# Shaping a nanobody against ParE

The target is the plasmid stabilization system protein ParE from Verrucomicrobiae.

Target sequence: MPAKIYPAARERILEVWDYTEKKWGEQQADAYVRELVSEIETVSAQRHRWRPVLDEALKGVYFFRHRHHYVFFRELTKRRLGVISVLHEKMDLPARLREDAGRE

Starting nanobody, numbered sequentially along the chain: QVQLQESGGGLVQPGGSLRLSCAASGFTVNDYRMSWVRQAPGEGREWVSTISQGGAATYYADSVKGRFTIARDNVKNTLYLLMDSLKSDDTAVYYCARIDEGYFEADYWGQGTQVTVSS

In silico complex, binder last:
Amino acid sequence: MPAKIYPAARERILEVWDYTEKKWGEQQADAYVRELVSEIETVSAQRHRWRPVLDEALKGVYFFRHRHHYVFFRELTKRRLGVISVLHEKMDLPARLREDAGRE
Amino acid sequence: QVQLQESGGGLVQPGGSLRLSCAASGFTVNDYRMSWVRQAPGEGREWVSTISQGGAATYYADSVKGRFTIARDNVKNTLYLLMDSLKSDDTAVYYCARIDEGYFEADYWGQGTQVTVSS
Repeated sequence: MPAKIYPAARERILEVWDYTEKKWGEQQADAYVRELVSEIETVSAQRHRWRPVLDEALKGVYFFRHRHHYVFFRELTKRRLGVISVLHEKMDLPARLREDAGRE
Repeated sequence: QVQLQESGGGLVQPGGSLRLSCAASGFTVNDYRMSWVRQAPGEGREWVSTISQGGAATYYADSVKGRFTIARDNVKNTLYLLMDSLKSDDTAVYYCARIDEGYFEADYWGQGTQVTVSS
């Protein structure tokens, strides 16, 4: 089932596209975002790859890594994910995730 | 050198009880957020419970609330997970984890201890 992309995550994915487009062009940006979305769907069926966020304010949040980005998500139903954020590895991950999770 | 050593796992019948221990060395358990995390075959790691720095607050996954208790012994520098009313769904390897303040992941994990709940 297609993942639900929450508002904050949608904005983050657009930021990833914009950054990638500026550095490598539109074709590479499209390819990267397509890869990212495809990986989200793959991971929804591969529960052994789910890593829990170990922050008590963020119960039930999991993540996986795709290249230089972390994808944060919740399980909505069996085999469907709700993506709450996509953050670059060099960001302040706890602060930005809490901000994005507040916009679910 | 930071080390975490879990013990106390085993085979138990449904409805039974176990106490898991995590002996810590190289740091003071009371100074860190400490967690129990479990992993069943083919599944991702599932957060089970966390105890705050100083131990003032404890937190549990909904699947274990009311059945599991996280505790620590500062004299022995040991974290515990007291498990009651065990079910087959609790079958997993249980890991003790120290939480890294800069990330969402533990910076140190134990080797794990197997808990098997089987009739």

All structures and binding effects described here are computed predictions, not measurements.

## CDR3 and its neighbouring loops

With Tyr59→His in CDR2, plus Ile99→Trp and Glu105→Ile in CDR3, the nanobody's predicted affinity for ParE falls. Neither this variant nor the starting design settles into a reliable binding position, so contacts cannot explain the drop. The starting design remains the current lead.

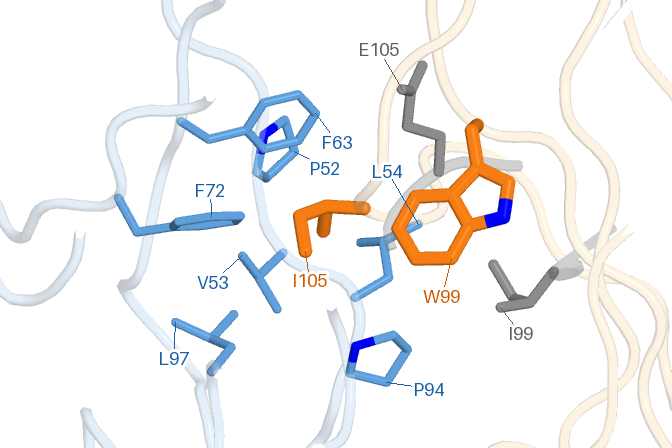
Glu105→Ile and Ile99→Trp near ParE's Leu54, Phe63 and Phe72, with old side chains gray, new ones orange and target residues blue. Dashes in these pictures mark polar contacts in a single prediction; the text goes by what most predictions agree on, which may be fewer bonds.

Placed in the current lead, the CDR3 substitutions Glu101→Arg, Phe104→Tyr and Glu105→Asn shift predicted binding unfavorably. The complex is again too uncertain to interpret, and the variant is set aside.

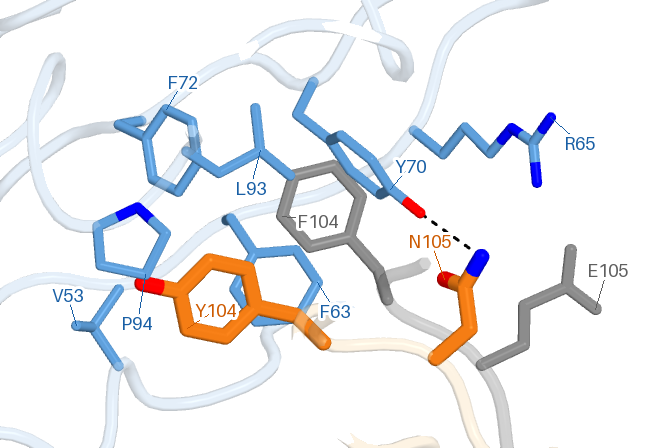
Phe104→Tyr and Glu105→Asn near ParE's Phe63, Tyr70 and Phe72, with the old binder overlaid on the new pose.

Combining Arg33→Lys in CDR1 with Glu101→Lys and Glu105→Met strengthens predicted binding, and this variant becomes the current lead. A defined interface now appears. The binder's Met105 nestles against ParE's Phe63, Tyr70, Phe72 and Leu93, Lys33 forms a salt bridge with ParE's Glu56, and Lys101 has no consistent partner.

Flexible, nonpolar methionine plausibly suits that largely aromatic patch better than glutamate, whose charge is costly to take out of water. The three substitutions arrive together, however, so none can claim the gain alone.

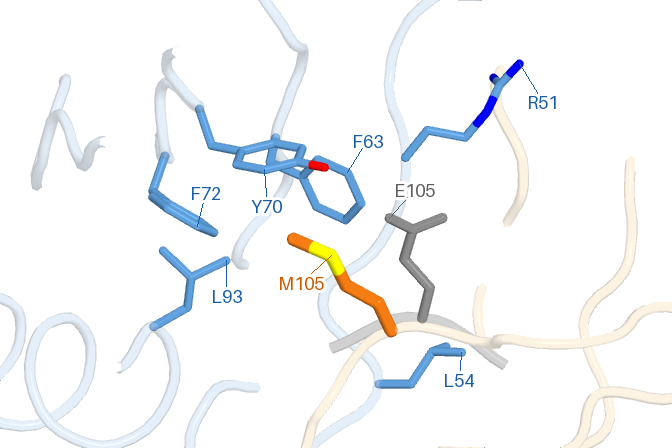
Glu105→Met beside ParE's Phe63, Tyr70, Phe72 and Leu93.

The binder bearing Gly102→Asn, Phe104→Val and Met105→Glu is predicted to stick to ParE worse than the current lead. In the lead, Gly102 only grazes ParE's Pro94, but Phe104 lies against ParE's Val53, Phe72, Leu93, Pro94 and Leu97, and its backbone hydrogen-bonds to that of ParE's Leu54. The variant cannot be placed reliably, perhaps because it shrinks one hydrophobic anchor and puts a charge on the other.

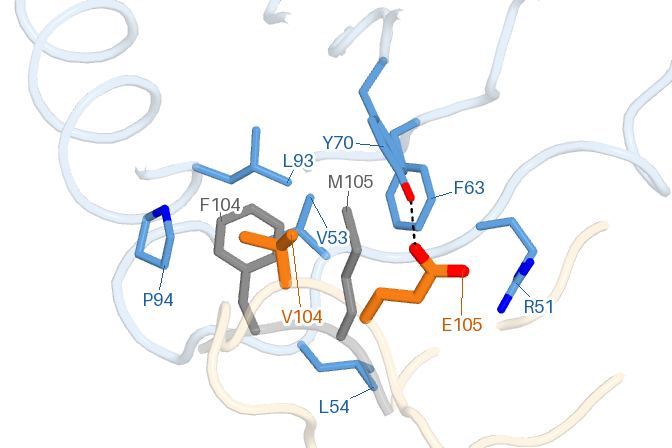
Phe104→Val and Met105→Glu near ParE's Val53, Phe63, Tyr70 and Leu93.

## Around ParE's Leu54 and Glu56

Carrying Ser52→His in CDR2 and Ile99→Val in CDR3, the nanobody is expected to be a far stronger binder, and it becomes the current lead. Ser52 has no lasting contact, whereas the longer His52 hydrogen-bonds to ParE's Glu56. Val99 rests against ParE's Leu54, as isoleucine does before it.

Other binder residues adjust too. Lys33 trades its salt bridge for a hydrogen bond to the backbone of ParE's Leu54, Ser35 meets that same leucine, and framework Arg45 gains a backbone hydrogen bond with ParE's Trp50. Together, the substitutions may let this target loop sit more snugly.

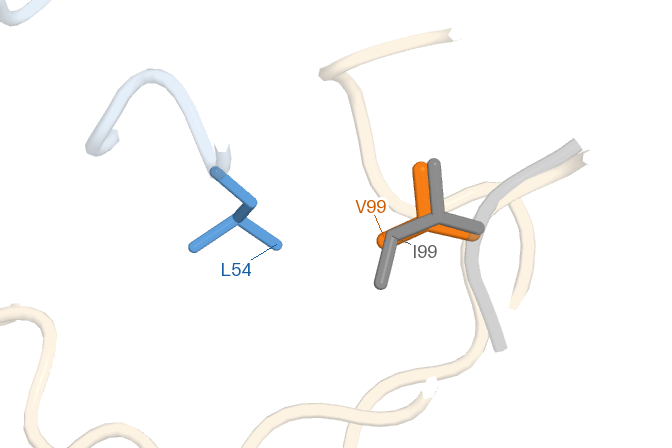
Ile99→Val beside ParE's Leu54.

The binder bearing His52→Tyr, Val99→Tyr and Phe104→Gln is predicted to engage ParE far less tightly than the current lead. No dependable complex emerges. Bulky tyrosines might crowd the target loop, and polar glutamine seems a poor substitute for a ring surrounded by hydrophobic residues.

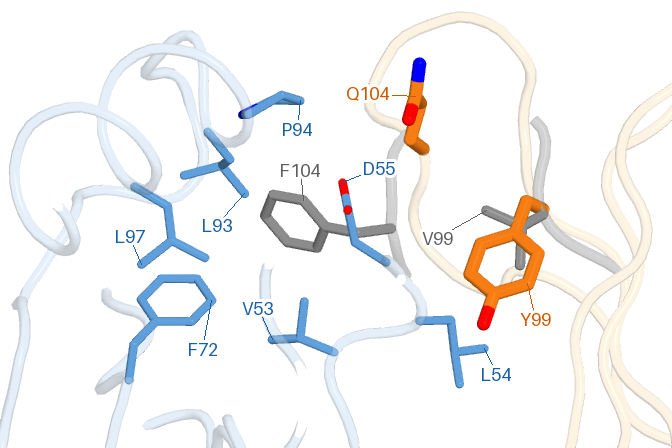
Phe104→Gln and Val99→Tyr, overlaid on the earlier pose, near ParE's Val53, Leu54 and Phe72.

With His52→Leu, Tyr59→Leu and Tyr103→Asp, predicted affinity falls sharply. Leu52 cannot make histidine's hydrogen bond and only brushes ParE's Glu56, although Leu59 keeps tyrosine's contact with that glutamate. Asp103 gives up nearly all of Tyr103's packing against ParE's Leu93 and Pro94, and the binder's Tyr60 loses its backbone hydrogen bond to ParE's Lys59. Both polar and nonpolar losses could contribute.

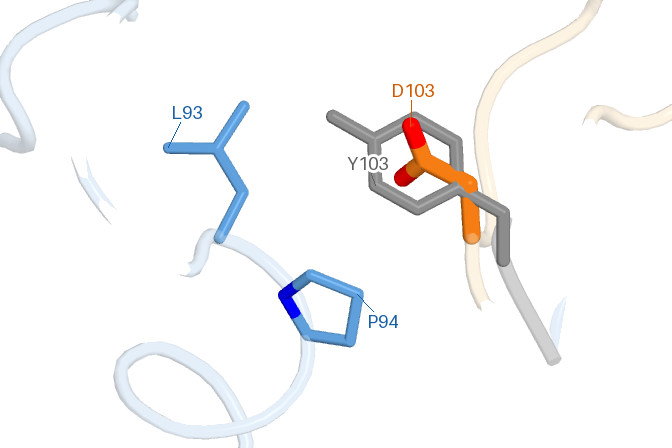
Tyr103→Asp beside ParE's Leu93 and Pro94.

Introducing Tyr59→Phe, Val99→Ile and Ala106→Tyr into the current lead shifts modelled binding strongly for the worse. In the lead, Val99 contacts ParE's Leu54 and Ala106 just reaches it, so enlarging both may leave that leucine too little room. Position 59 also loses a hydroxyl group. With no trustworthy structure for the variant, the cause stays open.

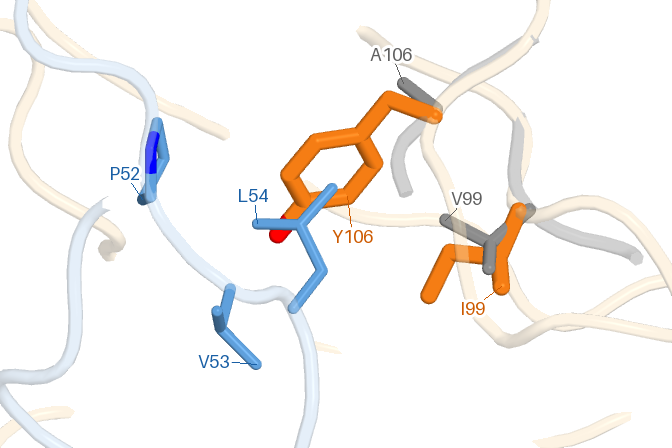
Ala106→Tyr and Val99→Ile, overlaid on the earlier pose, near ParE's Pro52, Val53 and Leu54.

## CDR3 against ParE's hydrophobic patch

The predicted consequence of His52→Asn, Phe104→Ile and Met105→Glu is greatly weakened binding. Asn52 loses the hydrogen bond to ParE's Glu56, which pairs with the binder's Lys33 again. Ile104 keeps the backbone hydrogen bond but no longer packs against ParE's Leu54 or Leu97. Glu105 still touches ParE's Phe63 and hydrogen-bonds to Tyr70, yet lets go of Phe72 and Leu93. The new polar contacts apparently do not repay the losses.

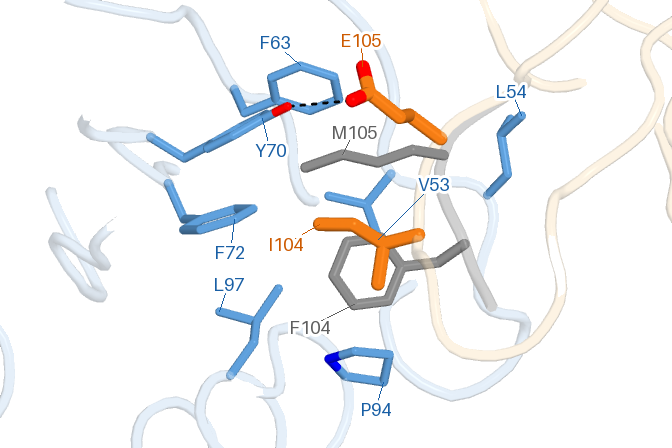
Phe104→Ile and Met105→Glu among ParE's Val53, Phe63, Tyr70 and Phe72.

A variant with Tyr59→His, Gly102→Tyr and Phe104→Trp is computed to hold ParE much worse than the current lead. His59 and Tyr102 make much the same contacts as their predecessors, while Trp104 keeps all of phenylalanine's partners and adds ParE's Asp55. However, the binder's Ser35, Arg45 and Met105 lose their packing against ParE's Leu54, Arg51 and Leu93, respectively. The added bulk may fit only at the expense of other contacts.

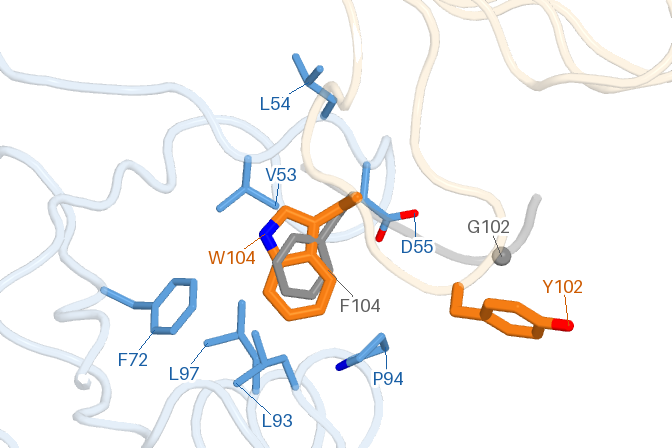
Phe104→Trp and Gly102→Tyr near ParE's Leu54, Asp55 and Pro94.

Carrying Gly102→Asn, Phe104→Val and Met105→Glu, this time alongside His52 and Val99, the nanobody is expected to be a far weaker binder than the current lead. Val104 loses its backbone hydrogen bond and moves to the ParE patch that Met105 occupies in the lead. Glu105 reaches only ParE's Phe63 and Tyr70. Asn102 packs against ParE's Pro94, but that seems insufficient to offset the rearrangement.

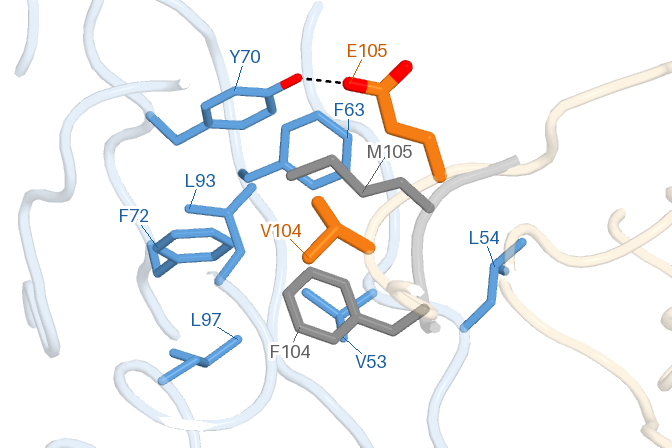
Phe104→Val and Met105→Glu near ParE's Phe63, Tyr70, Phe72 and Leu93.

The binder bearing Ala97→Gly, Phe104→Tyr and Met105→Gly is modelled as engaging ParE much less tightly than the current lead. Its position on the target is unresolved. Ala97 only skims ParE's Leu54 in the lead, so likelier causes are the missing methionine side chain, a new hydroxyl in hydrophobic surroundings, or the flexibility that glycines bring.

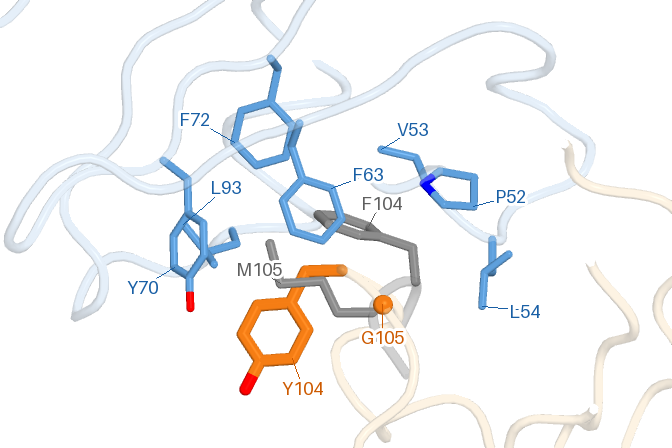
Phe104→Tyr and Met105→Gly, overlaid on the earlier pose, near ParE's Val53, Phe63 and Phe72.

## CDR1 and CDR2 at the target loop

With His52→Ser and Met105→Gln, computed affinity drops steeply. Returning to serine removes the hydrogen bond to ParE's Glu56. Glutamine is about as long as methionine but polar, and of methionine's partners it retains only ParE's Phe63. The binder's Phe104 also gains contact with Phe63 while leaving ParE's Leu97. Either substitution could be responsible, or both.

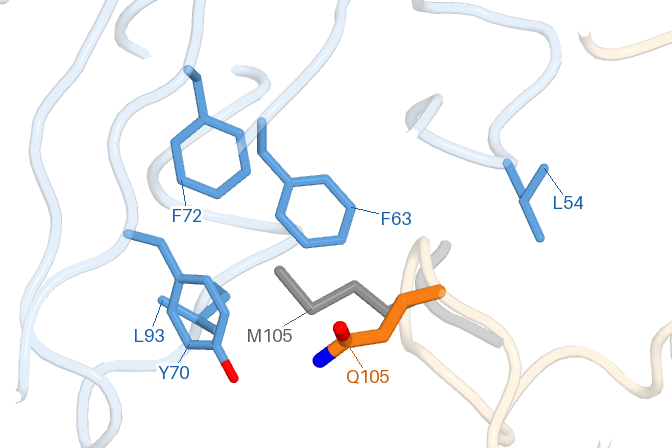
Met105→Gln beside ParE's Phe63, Tyr70, Phe72 and Leu93.

Lys33→Tyr and Tyr59→Lys, placed in the current lead, produce a large unfavorable shift in predicted binding. Neither new residue holds a stable contact, so the hydrogen bond to ParE's Leu54 backbone and tyrosine's packing against Glu56 both disappear. In the binder's framework, Glu43 and Gly44 lose their bonds to ParE's Arg47. The binder's Trp47 picks up contact with ParE's Glu56, but its Asp62 also comes near that glutamate and probably repels it.

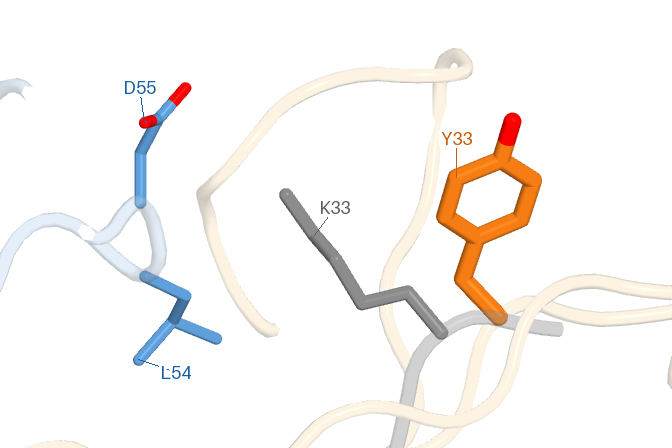
Lys33→Tyr near ParE's Leu54 and Asp55.

## The tip of CDR3

Phe104→Val and Met105→Glu, with no other substitution, greatly weaken predicted binding. Val104 keeps the backbone hydrogen bond but loses packing against ParE's Leu54, Leu93 and Leu97. Glu105 again gains a hydrogen bond to ParE's Tyr70 while losing Phe72 and Leu93. This pair is therefore damaging even without the Gly102→Asn that accompanies it earlier.

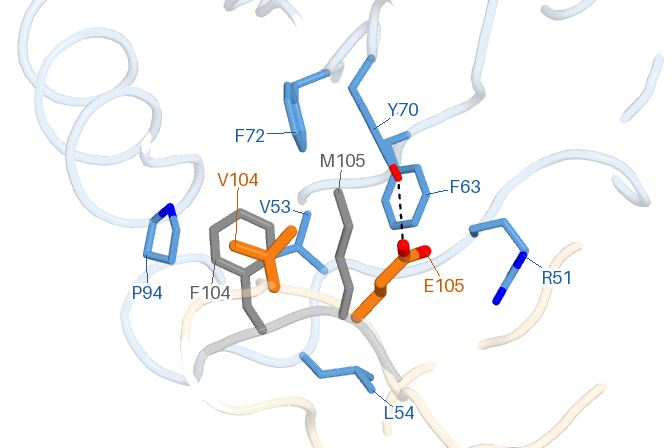
Phe104→Val and Met105→Glu near ParE's Val53, Phe63, Tyr70 and Pro94.

The binder bearing Tyr103→Val, Phe104→Tyr and Ala106→Ser is predicted to stick far worse than the current lead. Its complex is too uncertain to show why. Valine may cover less of ParE's Leu93 and Pro94 than Tyr103 does, while the other substitutions add hydroxyls near nonpolar surfaces.

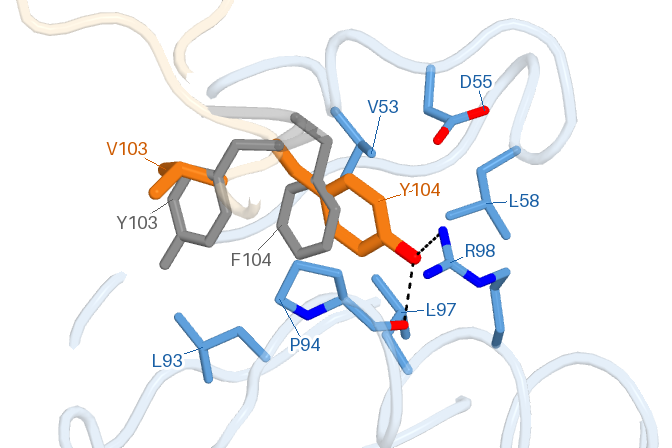
Phe104→Tyr and Tyr103→Val near ParE's Val53, Leu93, Pro94 and Leu97.

Carrying Gly102→Asn, Tyr103→Gly and Phe104→Leu, the nanobody is expected to be a stronger binder, and it becomes the current lead. Gly103 gives up tyrosine's packing and lightly touches ParE's Leu54 and Asp55, while Asn102 settles against ParE's Pro94. Leu104 keeps the backbone hydrogen bond and the contacts with ParE's Val53, Leu93, Pro94 and Leu97, exchanging packing against Leu54 and Phe72 for Asp55.

Elsewhere in the binder, Trp47 gains contact with ParE's Glu56 and Lys33 loses its hydrogen bond. Glycine may let the loop bend so that asparagine and leucine both fit, but no variant separates their contributions.

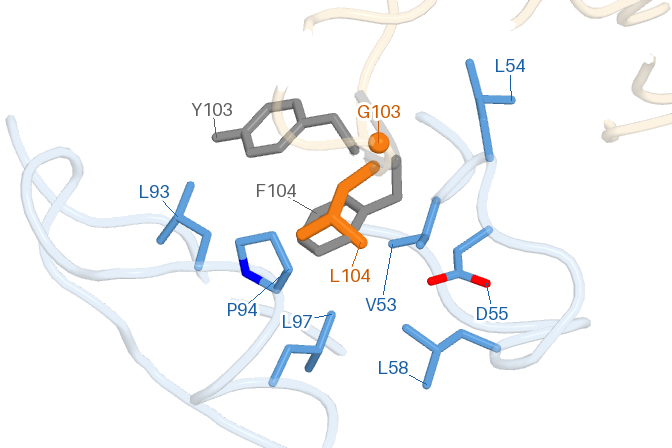
Phe104→Leu and Tyr103→Gly near ParE's Val53, Asp55, Pro94 and Leu97.

## The whole interface

This last variant is the best overall, with a confidently modelled interface and far stronger predicted binding than the starting design. It carries Arg33→Lys, Ser52→His, Ile99→Val, Glu101→Lys, Gly102→Asn, Tyr103→Gly, Phe104→Leu and Glu105→Met.

Final sequence: QVQLQESGGGLVQPGGSLRLSCAASGFTVNDYKMSWVRQAPGEGREWVSTIHQGGAATYYADSVKGRFTIARDNVKNTLYLLMDSLKSDDTAVYYCARVDKNGLMADYWGQGTQVTVSS

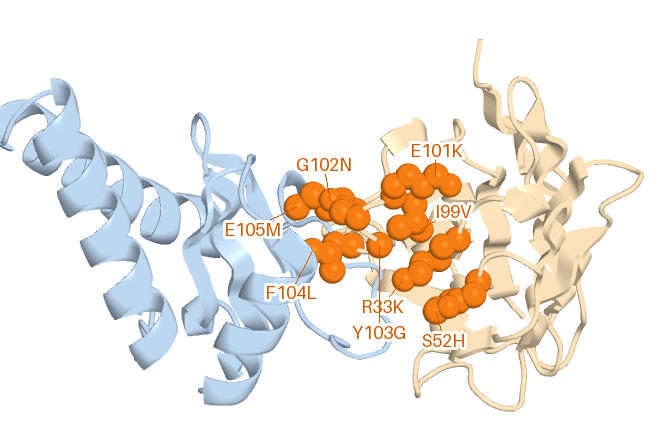
The final complex, with ParE pale blue, the nanobody pale orange and side chains that differ from the start shown as orange spheres.

The predictions favor a hydrophobic pair in the binder's CDR3. Methionine at 105 covers ParE's Phe63, Tyr70, Phe72 and Leu93. At 104, phenylalanine, or leucine accompanied by Asn102 and Gly103, bridges the target's loop and helix while its backbone bonds to ParE's Leu54.

Along the target loop, they favor compact Val99 and Ser35 against ParE's Leu54, with a hydrogen-bonding His52 and an aromatic Tyr59 at ParE's Glu56. The unchanged framework extends the interface: Val37, Arg45 and Trp47 pack against the loop, and Glu43 and Asp62 form salt bridges with ParE's Arg47 and Lys59.

The predictions disfavor combinations that put a charged, polar or missing side chain at binder position 105, make 104 more polar, larger or β-branched, add bulk at 99 and 106, or replace His52 or Tyr59. Every variant changes several residues, so these preferences are firmer for the combinations than for any single substitution.